# Shaping a nanobody interface with aminoacyl carrier protein 2

The target was aminoacyl carrier protein 2 from Candidatus Venteria ishoeyi. Its binding site consisted of a long loop, the helical residues flanking it and a neighboring hydrophobic patch. All structures and binding effects described here were computed predictions, not experimental findings.

Target sequence: MSFNQTEIQTQVNQILASFIQKATGWEGELDPETSLINGGLIDSLSLVNVVVALQQNFSIEIGIPEITLENFDTLNAIYQMIENKLGVGCAVCEFSFF

Starting nanobody sequence: QVQLQESGGGLVQAGGSLRLSCAASGSIFSINSMGWYRQAPGKQRELVAAIFSDGKTLYANSVKGRFTISRDNAANTVYLQMNSLKPEDTAVYYCNVVIRYTIFQSEDYWGQGTQVTVSS

Co-folded model of the target and the binder:
């Protein structure tokens, strides 16, 4: 089953909100630019479990070099990393079109 | 080694205001976030508000519009201005400071907690 951007973002939000609620008790809306890792909303153990959940949900592999603040500190960063791995919204694909 | 000194709790009537403060001292290189959690008896501890090193803030929905978090970077001090207090805000409030070294390694520091009691 393929994913569109809306499905990716909705499912990423659901996964992250579950882990944040368990870690902090916070149940508010997640602004896509909210700092998840630097701010301590996701601790180091939870981050490992988040990576596993994303891999299982989207049937993708996330290597250790990809586990960076650039890729994981915000929802927007996670969306972009997942979209790139699934080939959704690929700017390079559009650039290559002549 | 980071020490946290909290102050400002107490008893207040509904509709009243309190201001909490928390000063961080010790071996502080960089603080990624400062914030406040609260825990009422029989409930899970919950994040109330946080302020990050870039100045962005986060609030629990139950306190938005009533509470304001701010930070004095020179004093490494965080404040929580609590207005329009409700009995539901009654809890022990804990200061939290996060120092992150790597994506996999951080240290959390916690205050001893200060009681806020809001009477009807």
């Amino acid at each position: 089953m393929s994913f569109n951007q809306t499905e990716i973002q909705t499912q990423v939000n659901q996964i992250l909100a579950s882990f944040i609620q368990k870690a902090t008790g916070w149940e508010g809306e997640l602004d896509p630019e909210t700092s998840l890792i630097n701010g301590g909303l996701i601790d180091s153990l939870s981050l490992v479990n988040v990576v596993v959940a994303l891999q299982q949900n989207f049937s993708i592999e996330i290597g250790i070099p990809e586990i960076t603040l650039e890729n994981f500190d915000t929802l927007n960063a996670i969306y972009q990393m997942i979209e790139n791995k699934l080939g959704v919204g690929c700017a390079v694909c559009e650039f290559s079109f002549f | 080694q980071v020490q946290l000194q909290e102050s400002g709790g107490g008893l207040v009537q509904a509709g009243g205001s309190l201001r909490l403060s928390c000063a961080a001292s010790g071996s502080i290189f960089s603080i990624n976030s400062m914030g406040w959690y609260r825990q009422a008896p029989g409930k899970q501890r919950e994040l109330v508000a946080a302020i990050f090193s870039d100045g962005k803030t986060l609030y629990a929905n139950s306190v938005k519009g009533r509470f304001t978090i701010s930070r004095d970077n020179a004093a490494n001090t965080v404040y929580l201005q609590m207005n329009s207090l409700k009995p539901e805000d009654t809890a022990v409030y804990y200061c939290n400071v996060v120092i992150r070294y790597t994506i996999f390694q951080s240290e959390d520091y916690w205050g001893q907690g200060t009681q806020v009691t809001v009477s009807s």

Residues are numbered sequentially along each chain, rather than by an antibody convention. In the starting model, the nanobody's framework lay against target T24 and W26, and its three complementarity-determining regions (CDRs) followed the long loop. CDR1 met target G39, CDR2 covered a surface including W26 and L41, and CDR3 reached from G40 to the patch around I37, L47, I67 and L69.

Each trial was made on, and compared with, the best design so far, called the template. Substitutions were carried forward only when they improved on it.

## CDR3 and CDR1 along the target loop

In trial 1, the binder with R100Q was predicted to underperform the template by a wide margin. CDR3 residue R100 had packed against target I37 and hydrogen-bonded to its backbone. The variant could not be placed reliably on the target, so its contacts were unknown. In this setting, the shorter, neutral glutamine may have been unable to replace arginine's hold on the loop.

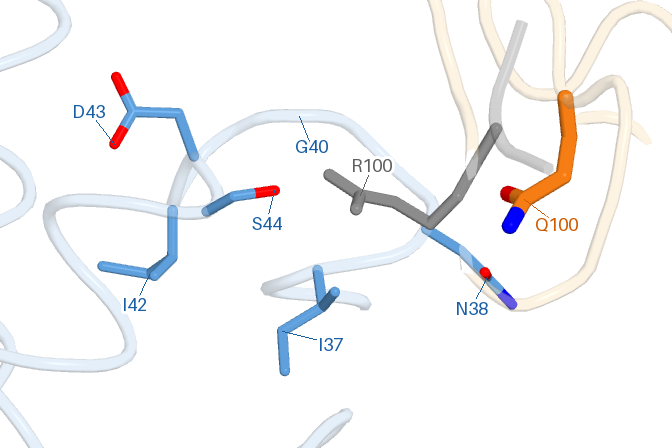
R100Q is shown laid onto the earlier design's pose, with the old side chain gray, the new one orange and target I37, N38, G40, I42, D43 and S44 blue. These views use one predicted model apiece and draw its polar contacts as dashes; the description keeps to bonds found in a majority of the models.

For the F104S variant of trial 2, binding was expected to be far weaker than the template's. F104, in CDR3, had rested against target I67 while its backbone hydrogen-bonded to target S44. No dependable binding geometry emerged with serine. Because serine offers the same backbone groups, loss of the large nonpolar ring was the likelier cause.

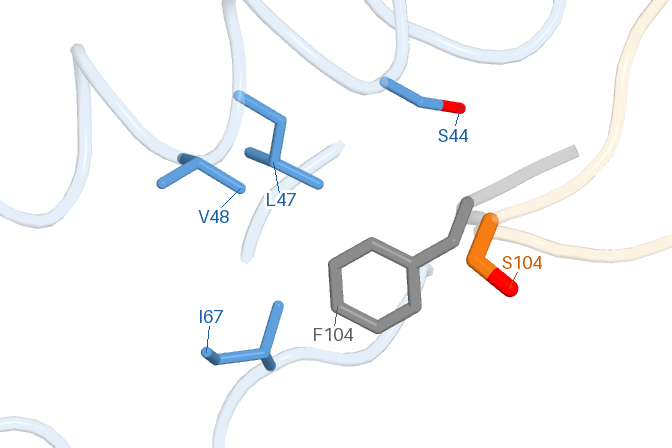
F104S is shown with target S44, L47, V48 and I67.

In trial 3, I103Q was expected to weaken binding severely. CDR3 residue I103 had nestled among target I37, L47, I67, T68 and L69, whereas the variant's placement was uncertain. This largely hydrophobic patch probably offered a polar amide little compensation for the water it would have to shed.

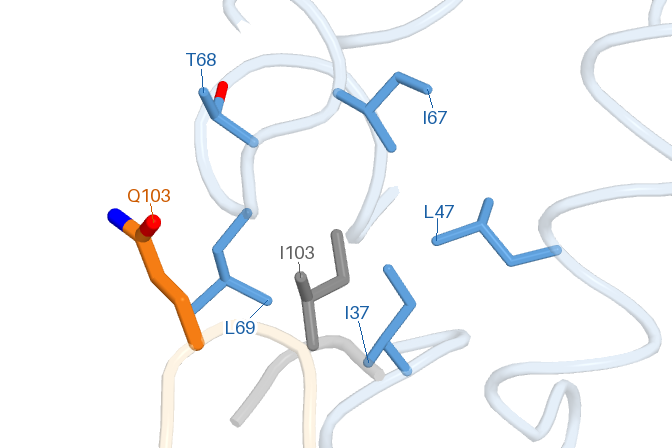
I103Q is shown with target I37, L47, I67, T68 and L69.

The binder with V98I, in trial 4, roughly matched the template in predicted binding. Both valine and isoleucine at this CDR3 position lay against target G40. Elsewhere, binder F52 shifted from target S35 to T34, and binder E46 lost contact with target G25. The extra methylene group was apparently tolerated without benefit, and valine was retained.

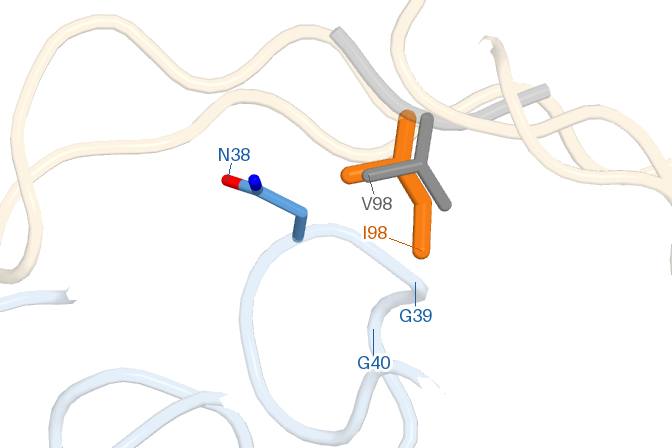
V98I is shown beside target N38, G39 and G40.

For S33H, in trial 5, predicted binding was weaker than the template's. CDR1 residue S33 had sat against target G39 and hydrogen-bonded to its backbone; the histidine variant yielded no trustworthy arrangement. Glycine lets a partner approach the main chain closely, so an imidazole ring may have been too bulky here. The starting design remained the template.

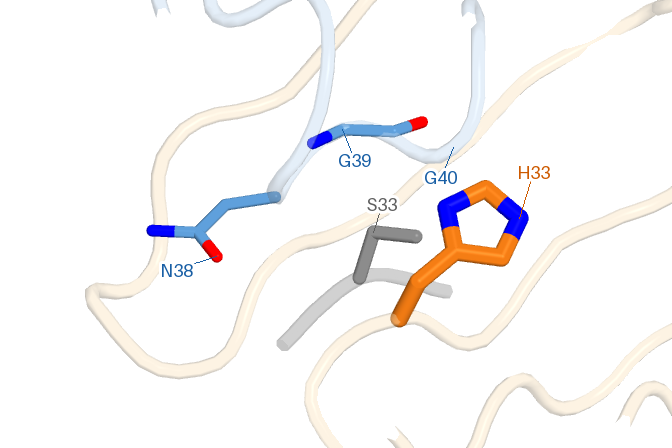
S33H is shown beside target N38, G39 and G40.

## The acidic edge and the center of CDR3

In trial 6, F29S+K56R was expected to improve binding, and the pair entered the template. CDR1 position 29 made no persistent target contact with either residue. In CDR2, K56 had only grazed target E33, whereas R56 packed against it and formed a salt bridge with target D31. Binder F52 also moved from target S35 to T34. Arginine's broad, positively charged group plausibly suited this acidic edge, but the gain could not be assigned to either substitution alone.

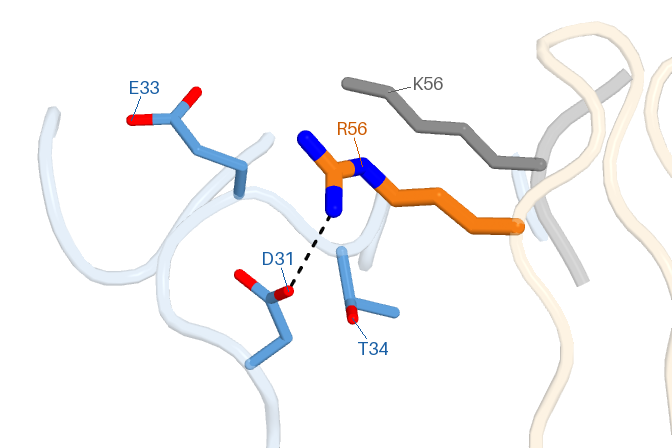
K56R is shown with target D31, E33 and T34.

In trial 7, the binder with R100Q was predicted to fall short of the updated template. Here R100 had hydrogen-bonded to the backbones of target I37 and I42 and packed against I37 and N38. Glutamine again left the complex poorly defined. The penalty was less severe than in trial 1, but this template still seemed to depend on arginine's backbone bonds.

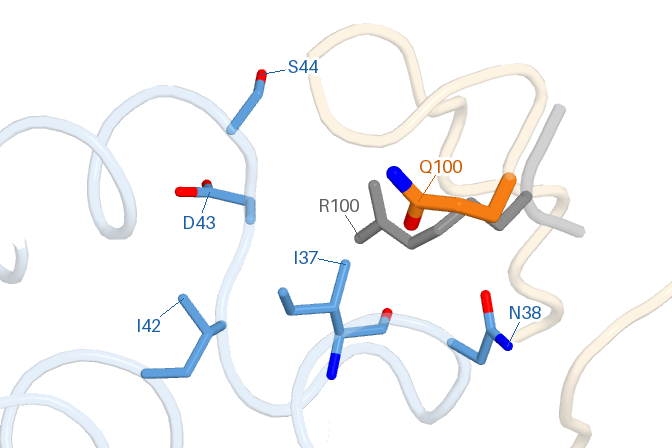
R100Q is shown with target I37, N38, I42, D43 and S44.

For the R56H variant of trial 8, binding was expected to be on par with the template's. Arginine's salt bridge to target D31 and packing against E33 gave way to histidine packing against D31 and T34, with a hydrogen bond to T34. The new contacts may have offset those lost, suggesting that a full positive charge was not essential. R56 stayed in the template.

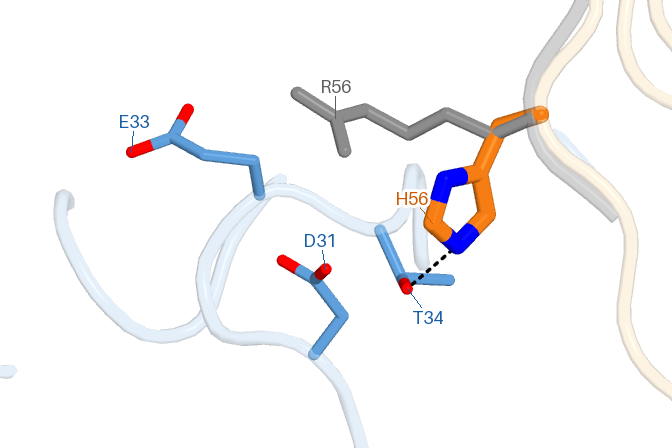
R56H is shown with target D31, E33 and T34.

In trial 9, F104I was predicted to weaken binding greatly. Binder F104 had contacted target I67 and made a backbone hydrogen bond to S44, but the isoleucine variant had no reliable placement. Taken with F104S, this suggested that hydrophobicity alone was insufficient. The flat ring may have mattered, or the β-branched isoleucine may have disturbed the shape of CDR3.

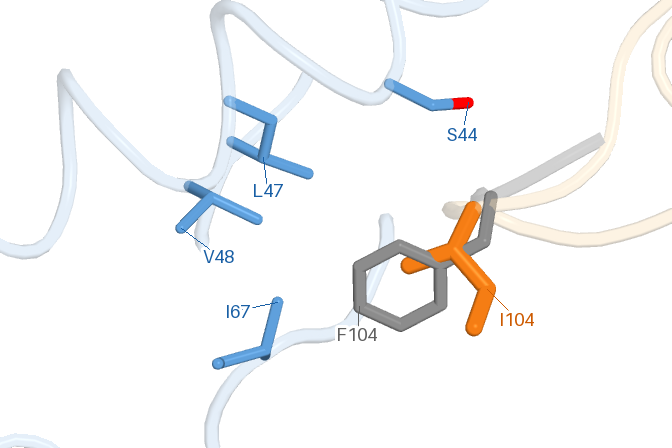
F104I is shown with target S44, L47, V48 and I67.

The binder with Q105T, in trial 10, was computed to bind about as well as the template and was not adopted. Glutamine and threonine at this CDR3 position both merely brushed target S44. Exchanging one polar side chain for a shorter one apparently mattered little at so marginal a contact.

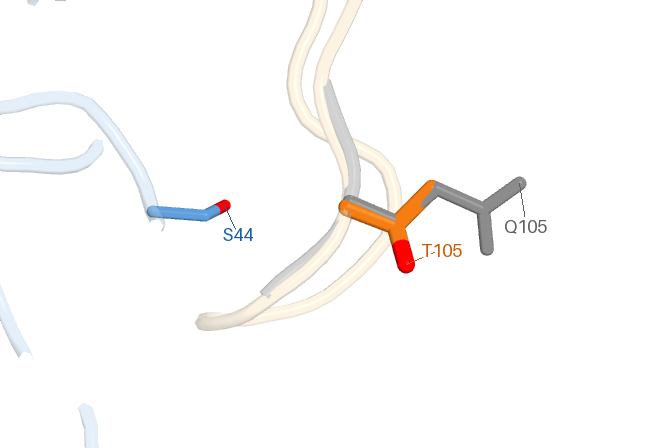
Q105T is shown beside target S44.

For R56K+T102S, in trial 11, expected binding was similar to the template's, and neither substitution was kept. Lysine gave up the salt bridge with target D31 and only skimmed D31, E33 and T34. CDR3 position 102 had no lasting target contact before or after. Unless T102S masked a loss, the salt bridge contributed little, which was further reason not to credit trial 6 to K56R alone.

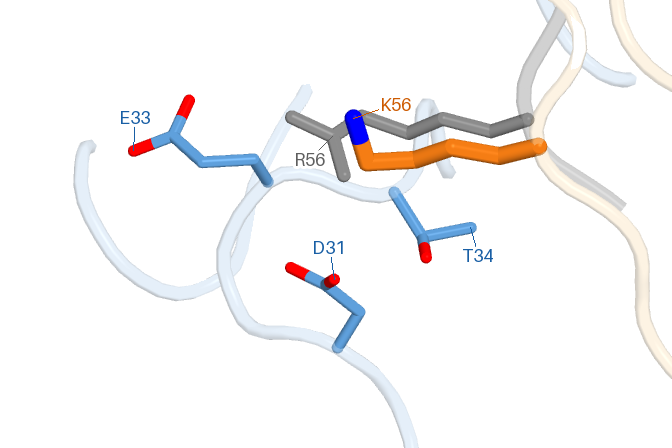
R56K is shown with target D31, E33 and T34.

In trial 12, R100A was expected to weaken binding sharply. Binder R100 had hydrogen-bonded to the backbones of target I37 and I42 and lain against I37 and N38; the variant's contacts could not be established. Alanine's methyl group has little reach and cannot form hydrogen bonds, so this stretch of the target loop was probably left without an anchor.

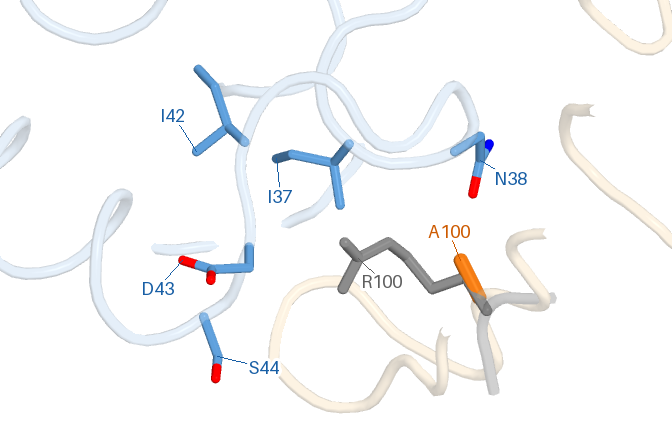
R100A is shown with target I37, N38, I42, D43 and S44.

The binder with I103E, in trial 13, was predicted to fall far below the template. Isoleucine's fit against target I37, L47, I67, T68 and L69 gave way to an uncertain binding geometry. Burying a carboxylate among nonpolar groups is costly, and together with I103Q the result implied a need for a hydrophobic side chain here.

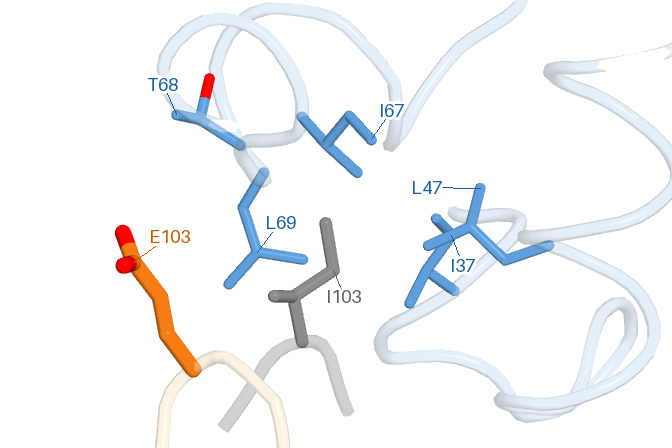
I103E is shown laid onto the earlier design's pose, with target I37, L47, I67, T68 and L69.

## The flanks of CDR3

For the S106Q variant of trial 14, binding was expected to be stronger than the template's, and the substitution was carried forward. Binder S106 had made no sustained contact, whereas Q106 packed against target D43. The longer polar side chain presumably reached a surface that serine could not. The gain came even though binder I103 lost its contact with target I37.

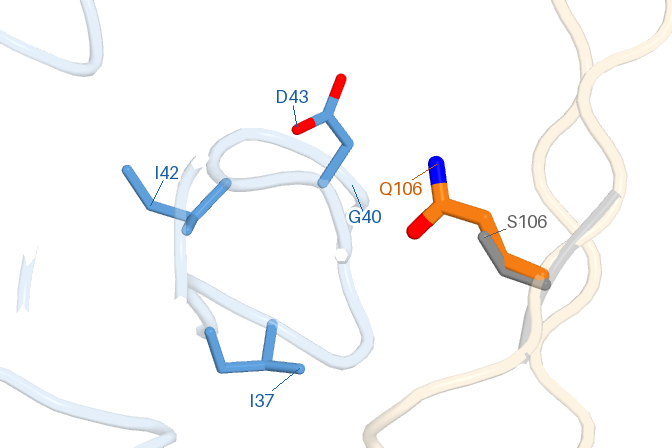
S106Q is shown with target I37, G40, I42 and D43.

In trial 15, D108R was predicted to improve binding, and it joined the template. Binder D108 had not engaged the target consistently, but R108 hydrogen-bonded to the backbone of target G40. Arginine is long and can donate a hydrogen bond to a carbonyl oxygen, which a charged aspartate cannot. Reversing the charge near an acidic target may also have helped.

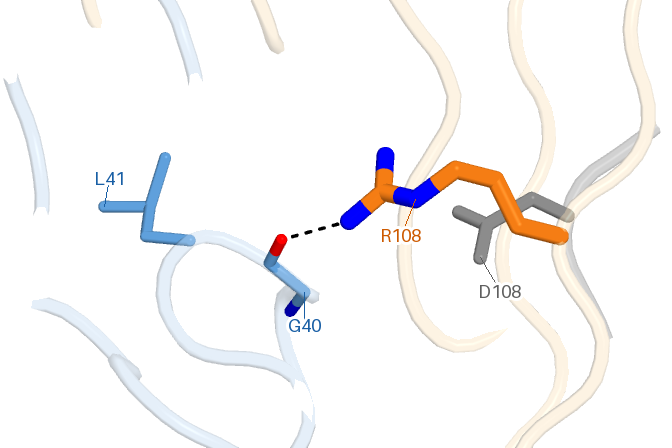
D108R is shown beside target G40 and L41.

In trial 16, the binder with R100Q was predicted to outbind the template, and replaced it. Q100 preserved the packing against target I37 and N38 but lacked arginine's hydrogen bonds to the backbones of I37 and I42. Binder Q106 now bonded to the backbones of those same residues. Binder I103 also regained target I37, while binder F52 lost contact with target L41.

The substitution that had been unfavorable in trials 1 and 7 was thus favorable in a new background. A reasonable inference was that Q106 took over the backbone bonds once the bulky arginine was gone, a role the earlier serine was too short to fill. R108 had also arrived since those trials, however, and its contribution could not be excluded.

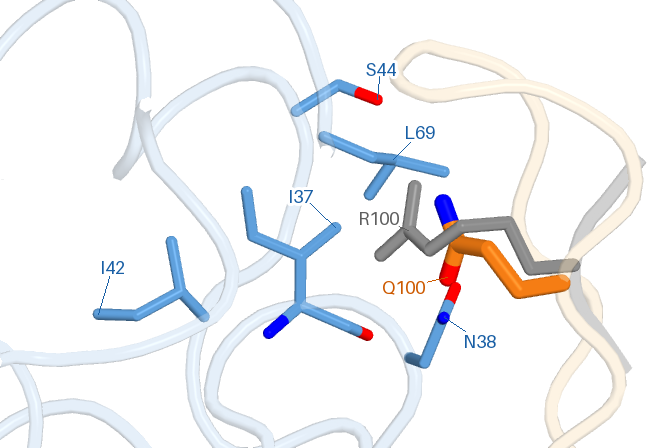
R100Q is shown with target I37, N38, I42, S44 and L69.

## CDR2 and the surface around target W26

For L58V+V98Q, in trial 17, binding was expected to be weaker than the template's. CDR2 residue L58 had packed against target W26, L30 and L41, but the shorter valine reached only W26. Binder Q98 lay against target G40, as V98 had. Binder Q106 lost its hydrogen bonds to target I37 and I42, although binder N61 gained one to the backbone of target E27. Poorer hydrophobic packing or a disturbed CDR3 could each have explained the decline, so neither substitution could be blamed alone. Both were discarded.

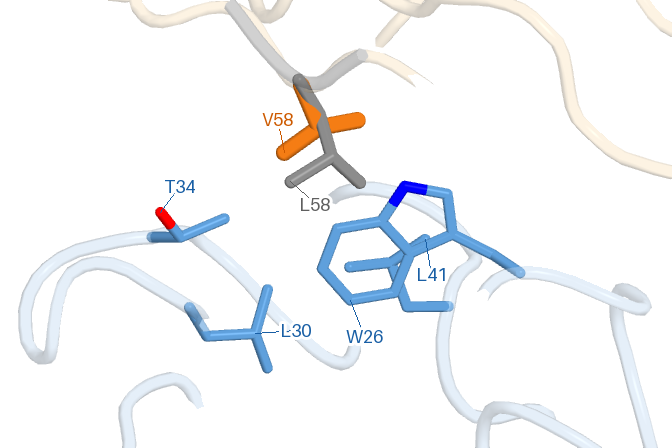
L58V is shown with target W26, L30, T34 and L41.

In trial 18, Y59M was expected to leave binding essentially unchanged. CDR2 residue Y59 had hydrogen-bonded through its backbone to target W26, whereas methionine made only a glancing contact there. The contacts did not explain why losing this bond cost so little. Tyrosine was retained.

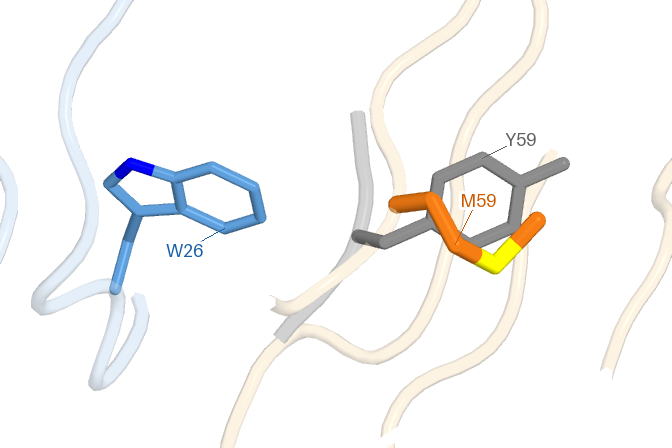
Y59M is shown beside target W26.

## The interface as a whole

The best design was the template established in trial 16, carrying F29S+K56R+R100Q+S106Q+D108R. Its predicted binding was far better than that of the starting nanobody, and its interface was modelled with confidence.

Final nanobody sequence: QVQLQESGGGLVQAGGSLRLSCAASGSISSINSMGWYRQAPGKQRELVAAIFSDGRTLYANSVKGRFTISRDNAANTVYLQMNSLKPEDTAVYYCNVVIQYTIFQQERYWGQGTQVTVSS

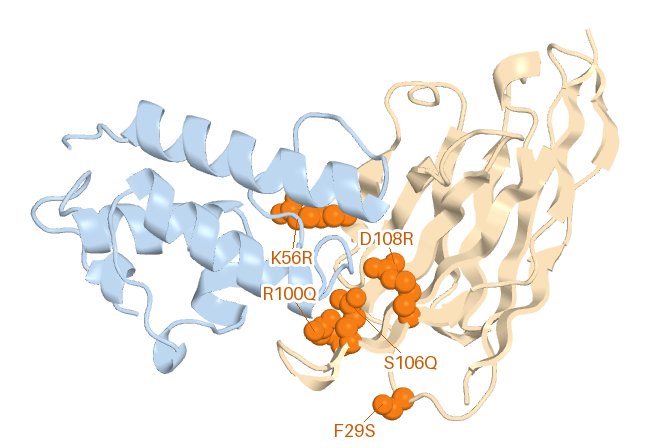
The whole final complex is shown with the target pale blue, the binder pale orange and the side chains that differ from the start as orange spheres.

The predictions favored a binder that combined hydrophobic anchoring with hydrogen bonds to the target's loop backbone. The anchor was isoleucine at binder position 103, set among target I37, L47, I67, T68 and L69, with phenylalanine beside it at 104. Polar or charged replacements at 103 were strongly disfavored, as were both serine and isoleucine at 104, although F104 retained only its backbone bond to target S44 in the final model.

Along the loop, the predictions favored long hydrogen-bond donors on the binder: glutamine at 106 for target I37 and I42, and arginine at 108 for target G40. With both present, glutamine was preferred at binder position 100; without them, replacing R100 was costly. Small, polar serine was preferred to histidine at binder position 33, against target G39.

Binder L58 covered target W26, L30 and L41, and either valine or isoleucine suited binder position 98, whereas shortening the former while making the latter polar was disfavored. Framework residues Y37 and L47 also contacted the target but were never varied. Binder positions 56, 59, 102 and 105 tolerated the alternatives tried, making them the places where the predictions allowed the most freedom.